# Reshaping a nanobody against an anti-anti-sigma factor

The target is an anti-anti-sigma factor from Stenotrophobium rhamnosiphilum: MANSMTTLPTTLSFSTVSALLPQADTLIASGALDLSGVTRADSAGISLLLELNRRAQARGVQLRMTGANEQIRSLLSFFGLDEILTLA

The starting nanobody, numbered sequentially along its chain, is: QVQLQESGGGLVQPGGSLRLSCAASGSDATILIIGWYRQAPGKQREQVATIRSTGLINYADSVKGRFTISRDNAKNTVYLQMNSLKPEDTAVYYCNAVYEYPDGIYFASWGQGTQVTVSS

Folding the sequences together gives this model.
Amino acid sequence: MANSMTTLPTTLSFSTVSALLPQADTLIASGALDLSGVTRADSAGISLLLELNRRAQARGVQLRMTGANEQIRSLLSFFGLDEILTLA
Amino acid sequence: QVQLQESGGGLVQPGGSLRLSCAASGSDATILIIGWYRQAPGKQREQVATIRSTGLINYADSVKGRFTISRDNAKNTVYLQMNSLKPEDTAVYYCNAVYEYPDGIYFASWGQGTQVTVSS
């Protein structure tokens, strides 16, 4: 397993998404994505979460987003993603 | 990071009024949406009222006609006027803002909360 980025960075941004996207299949393999280290994002970071969810759905898996703190939950709600993503 | 400080909570009789304030400070960020949420014991936190930077206001159905959100940009403060208060309005009221820094990073902040108790 190419496990160079199994933990999401504090900032999900343009600069970090390019390293994470090639690892998408690895990131969603367990059916859970740990957001506990994430505190902020830009639009590229938001798009990454949507893309990971779409790839999981294509595999017939409901991707569980775990550990989101209150700050990231507010951010996701602002973008309407709490209706799309499964926040555990 | 934007800091939010609530004030104005307290004990009030049914039918009474309170005005909550949320002062925002501490950042070059642009606030995109700011407003009020509440959490009663044993319940999930719920949206009460929000105002977007565009001026668009949204209220929970349970408070429409009784609560009014407003904003004083000169003081960087958001208010919640609560009229015709009911026992079911008893909760800790939290201020929340989502904001964007100049480099395009989004962030969110919560206040510490202010208690509102509606009881005879």

Every structure and binding change here is a computer prediction, not a measurement.

## CDR3 and CDR1

In which direction does Y106P push predicted binding? Downward, so the starting design remains the parent. The nanobody's Tyr106, in CDR3, forms a backbone hydrogen bond with the target's Ala41 and lies against Asp42, Leu75 and Phe79. The variant cannot be placed reliably, perhaps because proline lacks both the aromatic ring and a backbone NH.

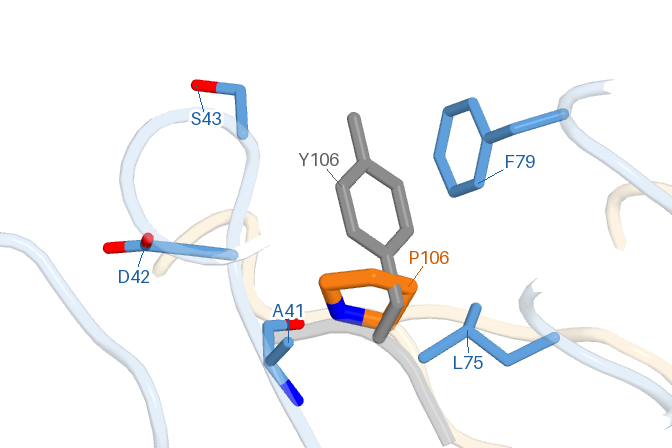
Y106P overlaid on the parent's pose, with the old side chain gray, the new one orange, and target residues including Ala41, Leu75 and Phe79 blue. These views use one predicted model apiece and draw its polar contacts as dashes; a bond that most other predictions lack is treated as absent in the text.

Would I105W be expected to raise or lower predicted binding? Raise it, and this variant becomes the parent. In CDR3, isoleucine reaches only the target's Arg40, while tryptophan also covers Thr11, Ser13, Ala41 and Asp42. The broad ring probably helps by burying more of these loops.

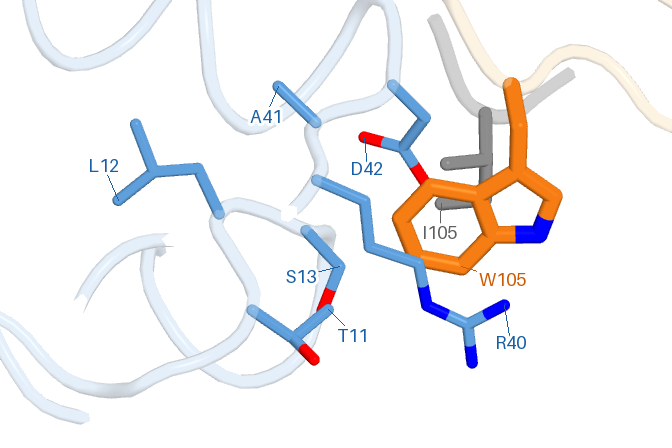
I105W with the target's Thr11, Ser13, Arg40, Ala41 and Asp42.

Would swapping the parent for the I33Q variant improve our hit? Yes, the prediction improves, and Gln33 is kept. Both side chains at this CDR1 position rest against the target's Phe78. The benefit may be indirect: the nanobody's Arg52 gains a hydrogen bond to the Phe78 backbone and its Gln44 reaches the target's Leu87, although its Val98 loses touch with Leu75.

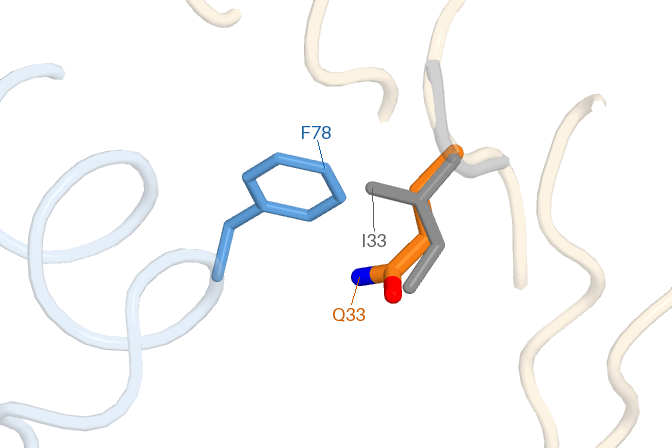
I33Q beside the target's Phe78.

## The target's helix and neighboring loop

What does A108L do to the modelled strength of the complex? It weakens it greatly, and the parent stays. Ala108, in CDR3, sits against Gln71 of the target's helix. With leucine, no dependable binding arrangement emerges, which suggests there is little room here.

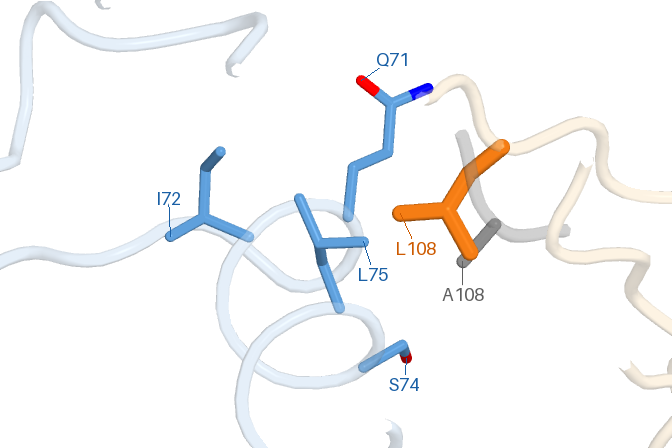
A108L with the target's Gln71, Ile72, Ser74 and Leu75.

Does V98S improve predicted binding? No, it makes it much worse and is dropped. Serine at this CDR3 position still meets the target's Phe78, as valine does. Elsewhere, the nanobody's Ala108 gains contact with Leu75 and its Gln44 loses Leu87. A small hydroxyl-bearing group is probably a poor substitute for valine's nonpolar surface beside an aromatic ring.

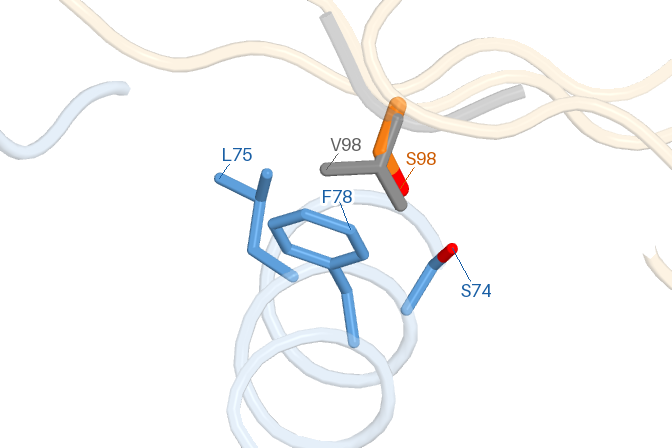
V98S with the target's Ser74, Leu75 and Phe78.

Is G104D predicted to weaken or strengthen binding? Weaken it, so Gly104 stays. This CDR3 glycine only grazes the target's Ala41, Asp42 and Ser43, whereas aspartate makes a backbone hydrogen bond with Ser43. The extra bond may be outweighed by lost flexibility, or by placing a negative charge near Asp42.

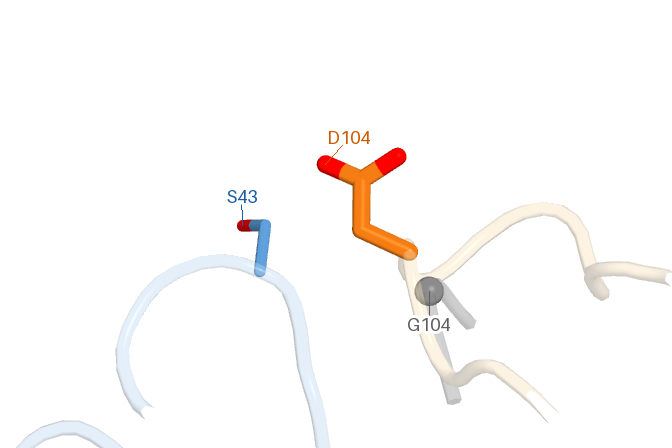
G104D beside the target's Ser43.

Which way do R52F, V98L and F107Y together move computed binding? Far downward, leaving the parent in place. Before the change, CDR2's Arg52 and CDR3's Val98 both contact the target's Phe78, and CDR3's Phe107 meets Arg40 and Gln71. Afterward, the nanobody has no trustworthy placement. Phenylalanine cannot supply arginine's side-chain hydrogen bonding, but any of the three substitutions could be responsible.

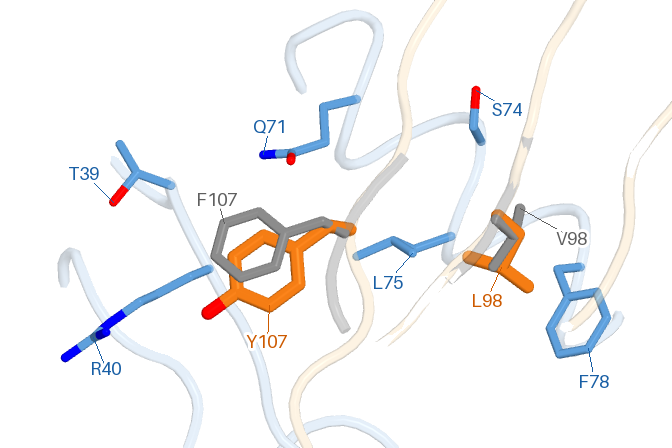
V98L and F107Y overlaid on the parent's pose, with target residues including Arg40, Gln71 and Phe78.

Does N96L raise or lower predicted binding? It lowers it and is set aside. Asn96, at the base of CDR3, hydrogen-bonds to the target's Ser74, which leucine can only lean against. The nanobody's Trp110 gains a hydrogen bond to Glu70, but its Gln44 and Ala108 lose their contacts with Leu87 and Gln71. Ser74 appears to prefer a polar partner.

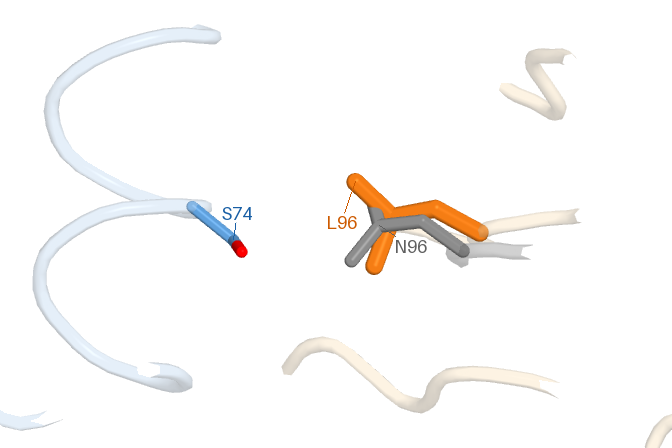
N96L beside the target's Ser74.

## Across the three CDRs

Would a variant carrying L32R, Y99Q and W105I improve on the parent? Yes, it is a predicted improvement, and all three carry forward. In CDR1, Arg32 keeps leucine's contact with the target's Phe78, while CDR3 position 99 has no consistent partner either way. Restoring Ile105 gives up Thr11, Ser13 and Ala41 but retains Arg40 and Asp42.

The nanobody's Tyr106 also trades Asp42 for Phe78, and its Arg45 goes from a salt bridge with Glu70 to simple contact. These shifts do not clearly explain the gain, and no single substitution can take the credit.

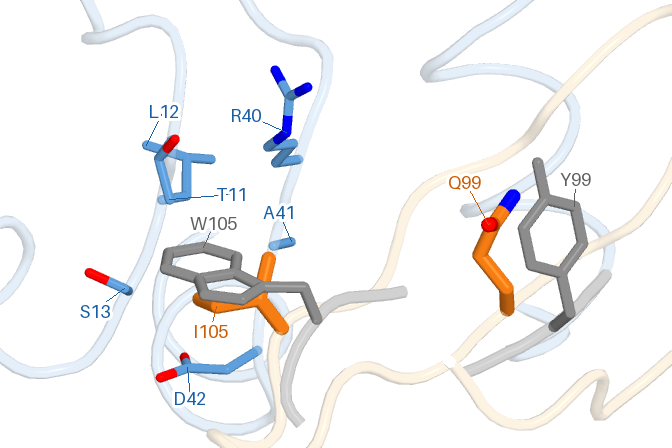
W105I and Y99Q with target residues including Thr11, Ser13, Arg40 and Asp42.

What does I57T do to the computed strength of the complex? Nothing notable, and the parent stays. Neither side chain at this CDR2 position makes lasting contact with the target, which fits the neutral result.

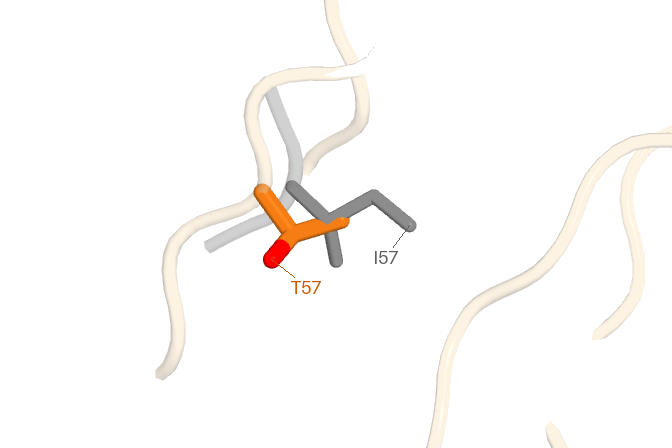
I57T, with no target residue close enough to draw.

Does G104S improve predicted binding? No, it makes it much worse, and glycine is retained. Like glycine, serine just brushes the target's Ala41 and Asp42, adding a faint touch of Ser43. The contacts do not explain such a drop. Since neutral serine fails as well as aspartate, CDR3 may need a backbone shape that glycine adopts most easily.

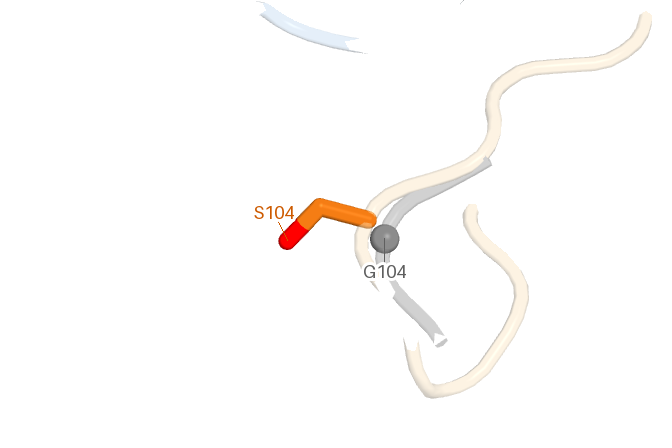
G104S, with no target residue near enough to show.

Does Y106V weaken or strengthen the modelled interaction? It weakens it, so Tyr106 stays. Valine preserves the backbone bond to the target's Ala41 and the contact with Phe79, but cannot reach Phe78. The nanobody's Asn96 also loses its bond to Ser74. Tyrosine's long aromatic side chain seems to matter in addition to the backbone pairing.

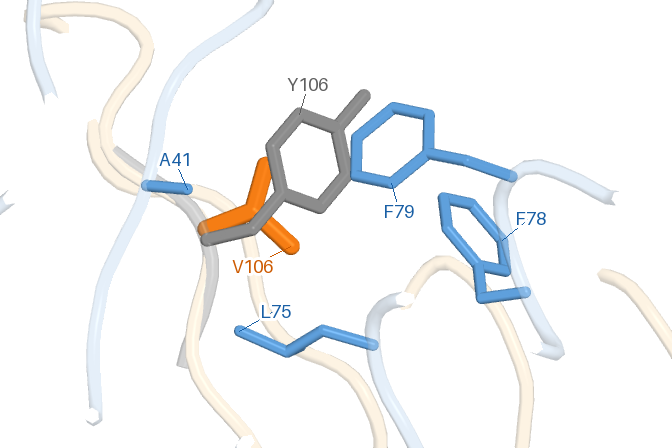
Y106V with the target's Ala41, Leu75, Phe78 and Phe79.

## Around Arg40 and Phe78

In which direction does F107E push predicted binding? Upward, making this the new parent. Phenylalanine in CDR3 lies against the target's Thr39, Arg40 and Gln71, and glutamate keeps only Arg40. A negative charge plausibly suits that arginine, although no salt bridge is modelled. Meanwhile, the nanobody's Tyr106 gains Leu75 and its Trp110 loses contact with Ser74.

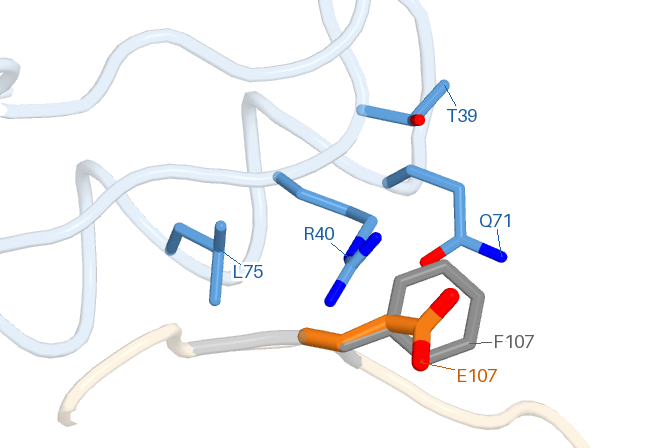
F107E with the target's Thr39, Arg40, Gln71 and Leu75.

Would R32L, Q33G and E107D together raise or lower computed binding? Lower it, so none is kept. Leu32 still meets the target's Phe78 and Asp107 still meets Arg40, but Gly33 hardly reaches Phe78. The nanobody's Tyr106 shifts from Phe78 to Asp42, and its Trp110 regains Ser74. Thinner coverage of Phe78 may explain the loss, though the substitutions cannot be judged separately.

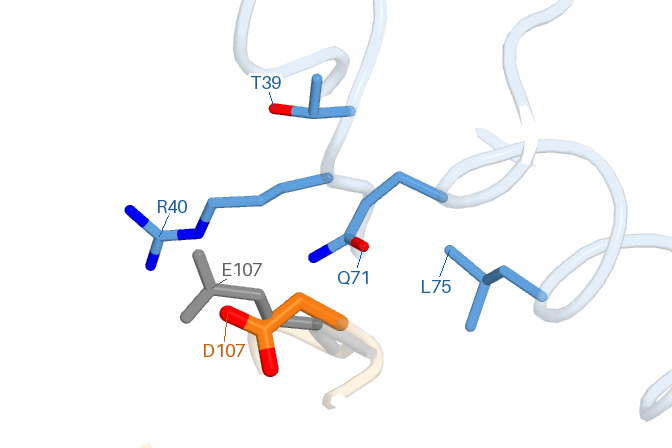
E107D with the target's Thr39, Arg40, Gln71 and Leu75.

Would switching to the G104P variant improve our hit? No, it is a large predicted setback, and the parent stands. Glycine skims the target's Ala41 and Asp42, proline skims only Asp42, and the nanobody's Tyr106 loses Leu75. A rigid residue faring badly fits the idea that this part of CDR3 needs glycine's freedom.

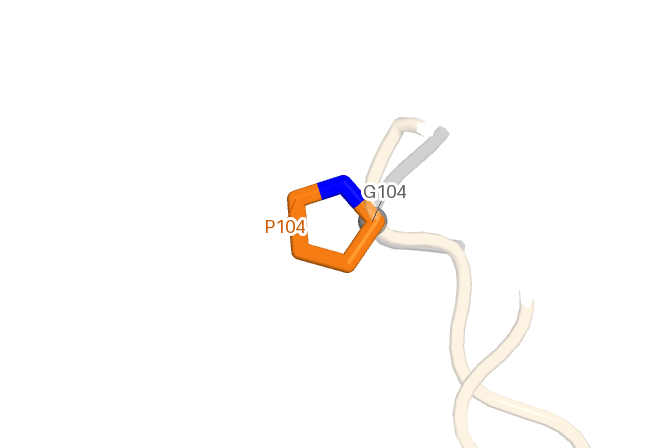
G104P, with no target residue within drawing range.

What do G104N, Y106R and E107F do to the complex? They weaken it sharply in the model and are discarded. Asn104 remains at the fringe of the interface, and Phe107 still meets the target's Arg40. Arg106 holds Ala41 and Phe79 but loses Leu75 and Phe78. New contacts from the nanobody's Ile105 to Thr11 and Trp110 to Ser74 do not compensate. Each substitution removes a residue favored in earlier steps, so all may contribute.

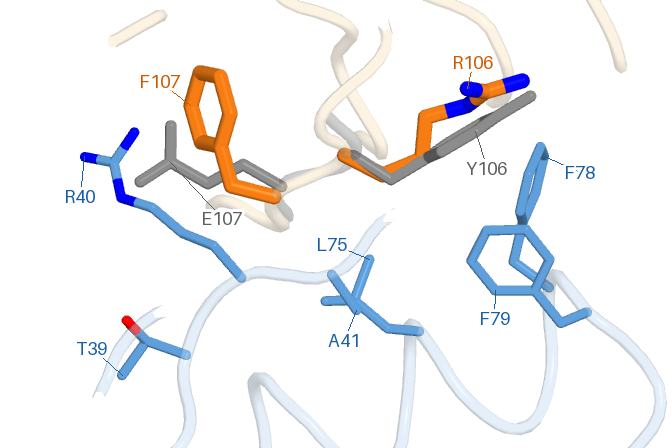
Y106R and E107F with target residues including Arg40, Ala41, Leu75, Phe78 and Phe79.

Do Y101F, Y106S and S109R improve predicted binding? No, they make it worse, and the parent stays. CDR3 positions 101 and 109 only glance off the target's Arg40 and Gln71, respectively, before and after. Ser106 keeps Ala41 and Phe79 but gives up Leu75 and Phe78, while the nanobody's Ile105 and Trp110 again pick up Thr11 and Ser74. Losing Tyr106 is a plausible cause, though this step does not isolate it.

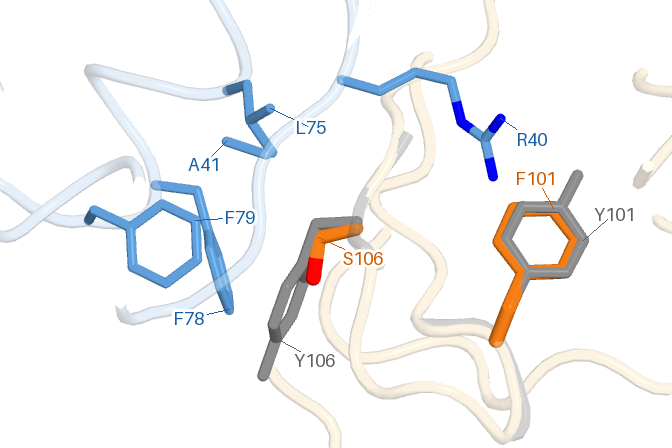
Y106S and Y101F with the target's Arg40, Ala41, Leu75, Phe78 and Phe79.

## What this target wants

The best design carries L32R, I33Q, Y99Q and F107E, with position 105 back at isoleucine. It has a confidently modelled interface and is predicted to bind far better than the start.

Its sequence is: QVQLQESGGGLVQPGGSLRLSCAASGSDATIRQIGWYRQAPGKQREQVATIRSTGLINYADSVKGRFTISRDNAKNTVYLQMNSLKPEDTAVYYCNAVQEYPDGIYEASWGQGTQVTVSS

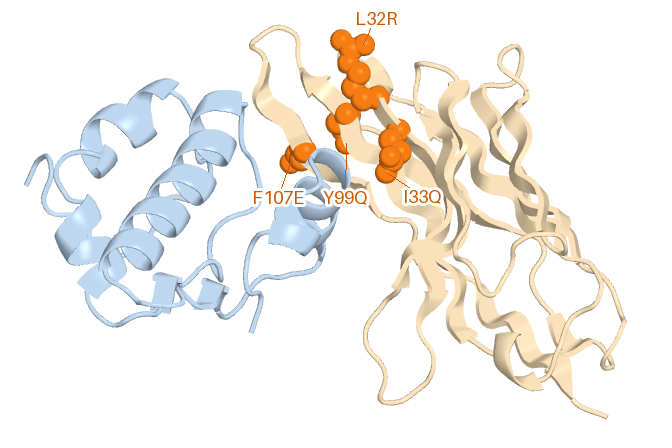
The final complex, with the target pale blue, the nanobody pale orange, and side chains that differ from the start as orange spheres.

The predictions favor surrounding the target's Phe78, here with the nanobody's Arg32, Gln33, Arg52, Val98 and Tyr106. Polar side chains work at 32, 33 and 52, while 98 prefers nonpolar valine to serine. Aromatic Tyr106 links both parts of the site, covering Leu75, Phe78 and Phe79 on the helix while its backbone pairs with Ala41 in the loop.

Along the helix, the model favors the nanobody's Asn96 as a hydrogen-bond partner for Ser74, and small Ala108 against Gln71. The framework residues Arg45 and Trp110 meet the target's Glu70, and Gln47 bonds to its Ser77, though none of these was varied. Beside the target's Arg40, glutamate beats phenylalanine at nanobody position 107. Tryptophan helps at 105 as a single change, yet the best design does without it.

The predictions argue against replacing the nanobody's Gly104 or Tyr106, putting a bulky side chain at 108, or trading the hydrogen bond at 96 for a purely hydrophobic contact.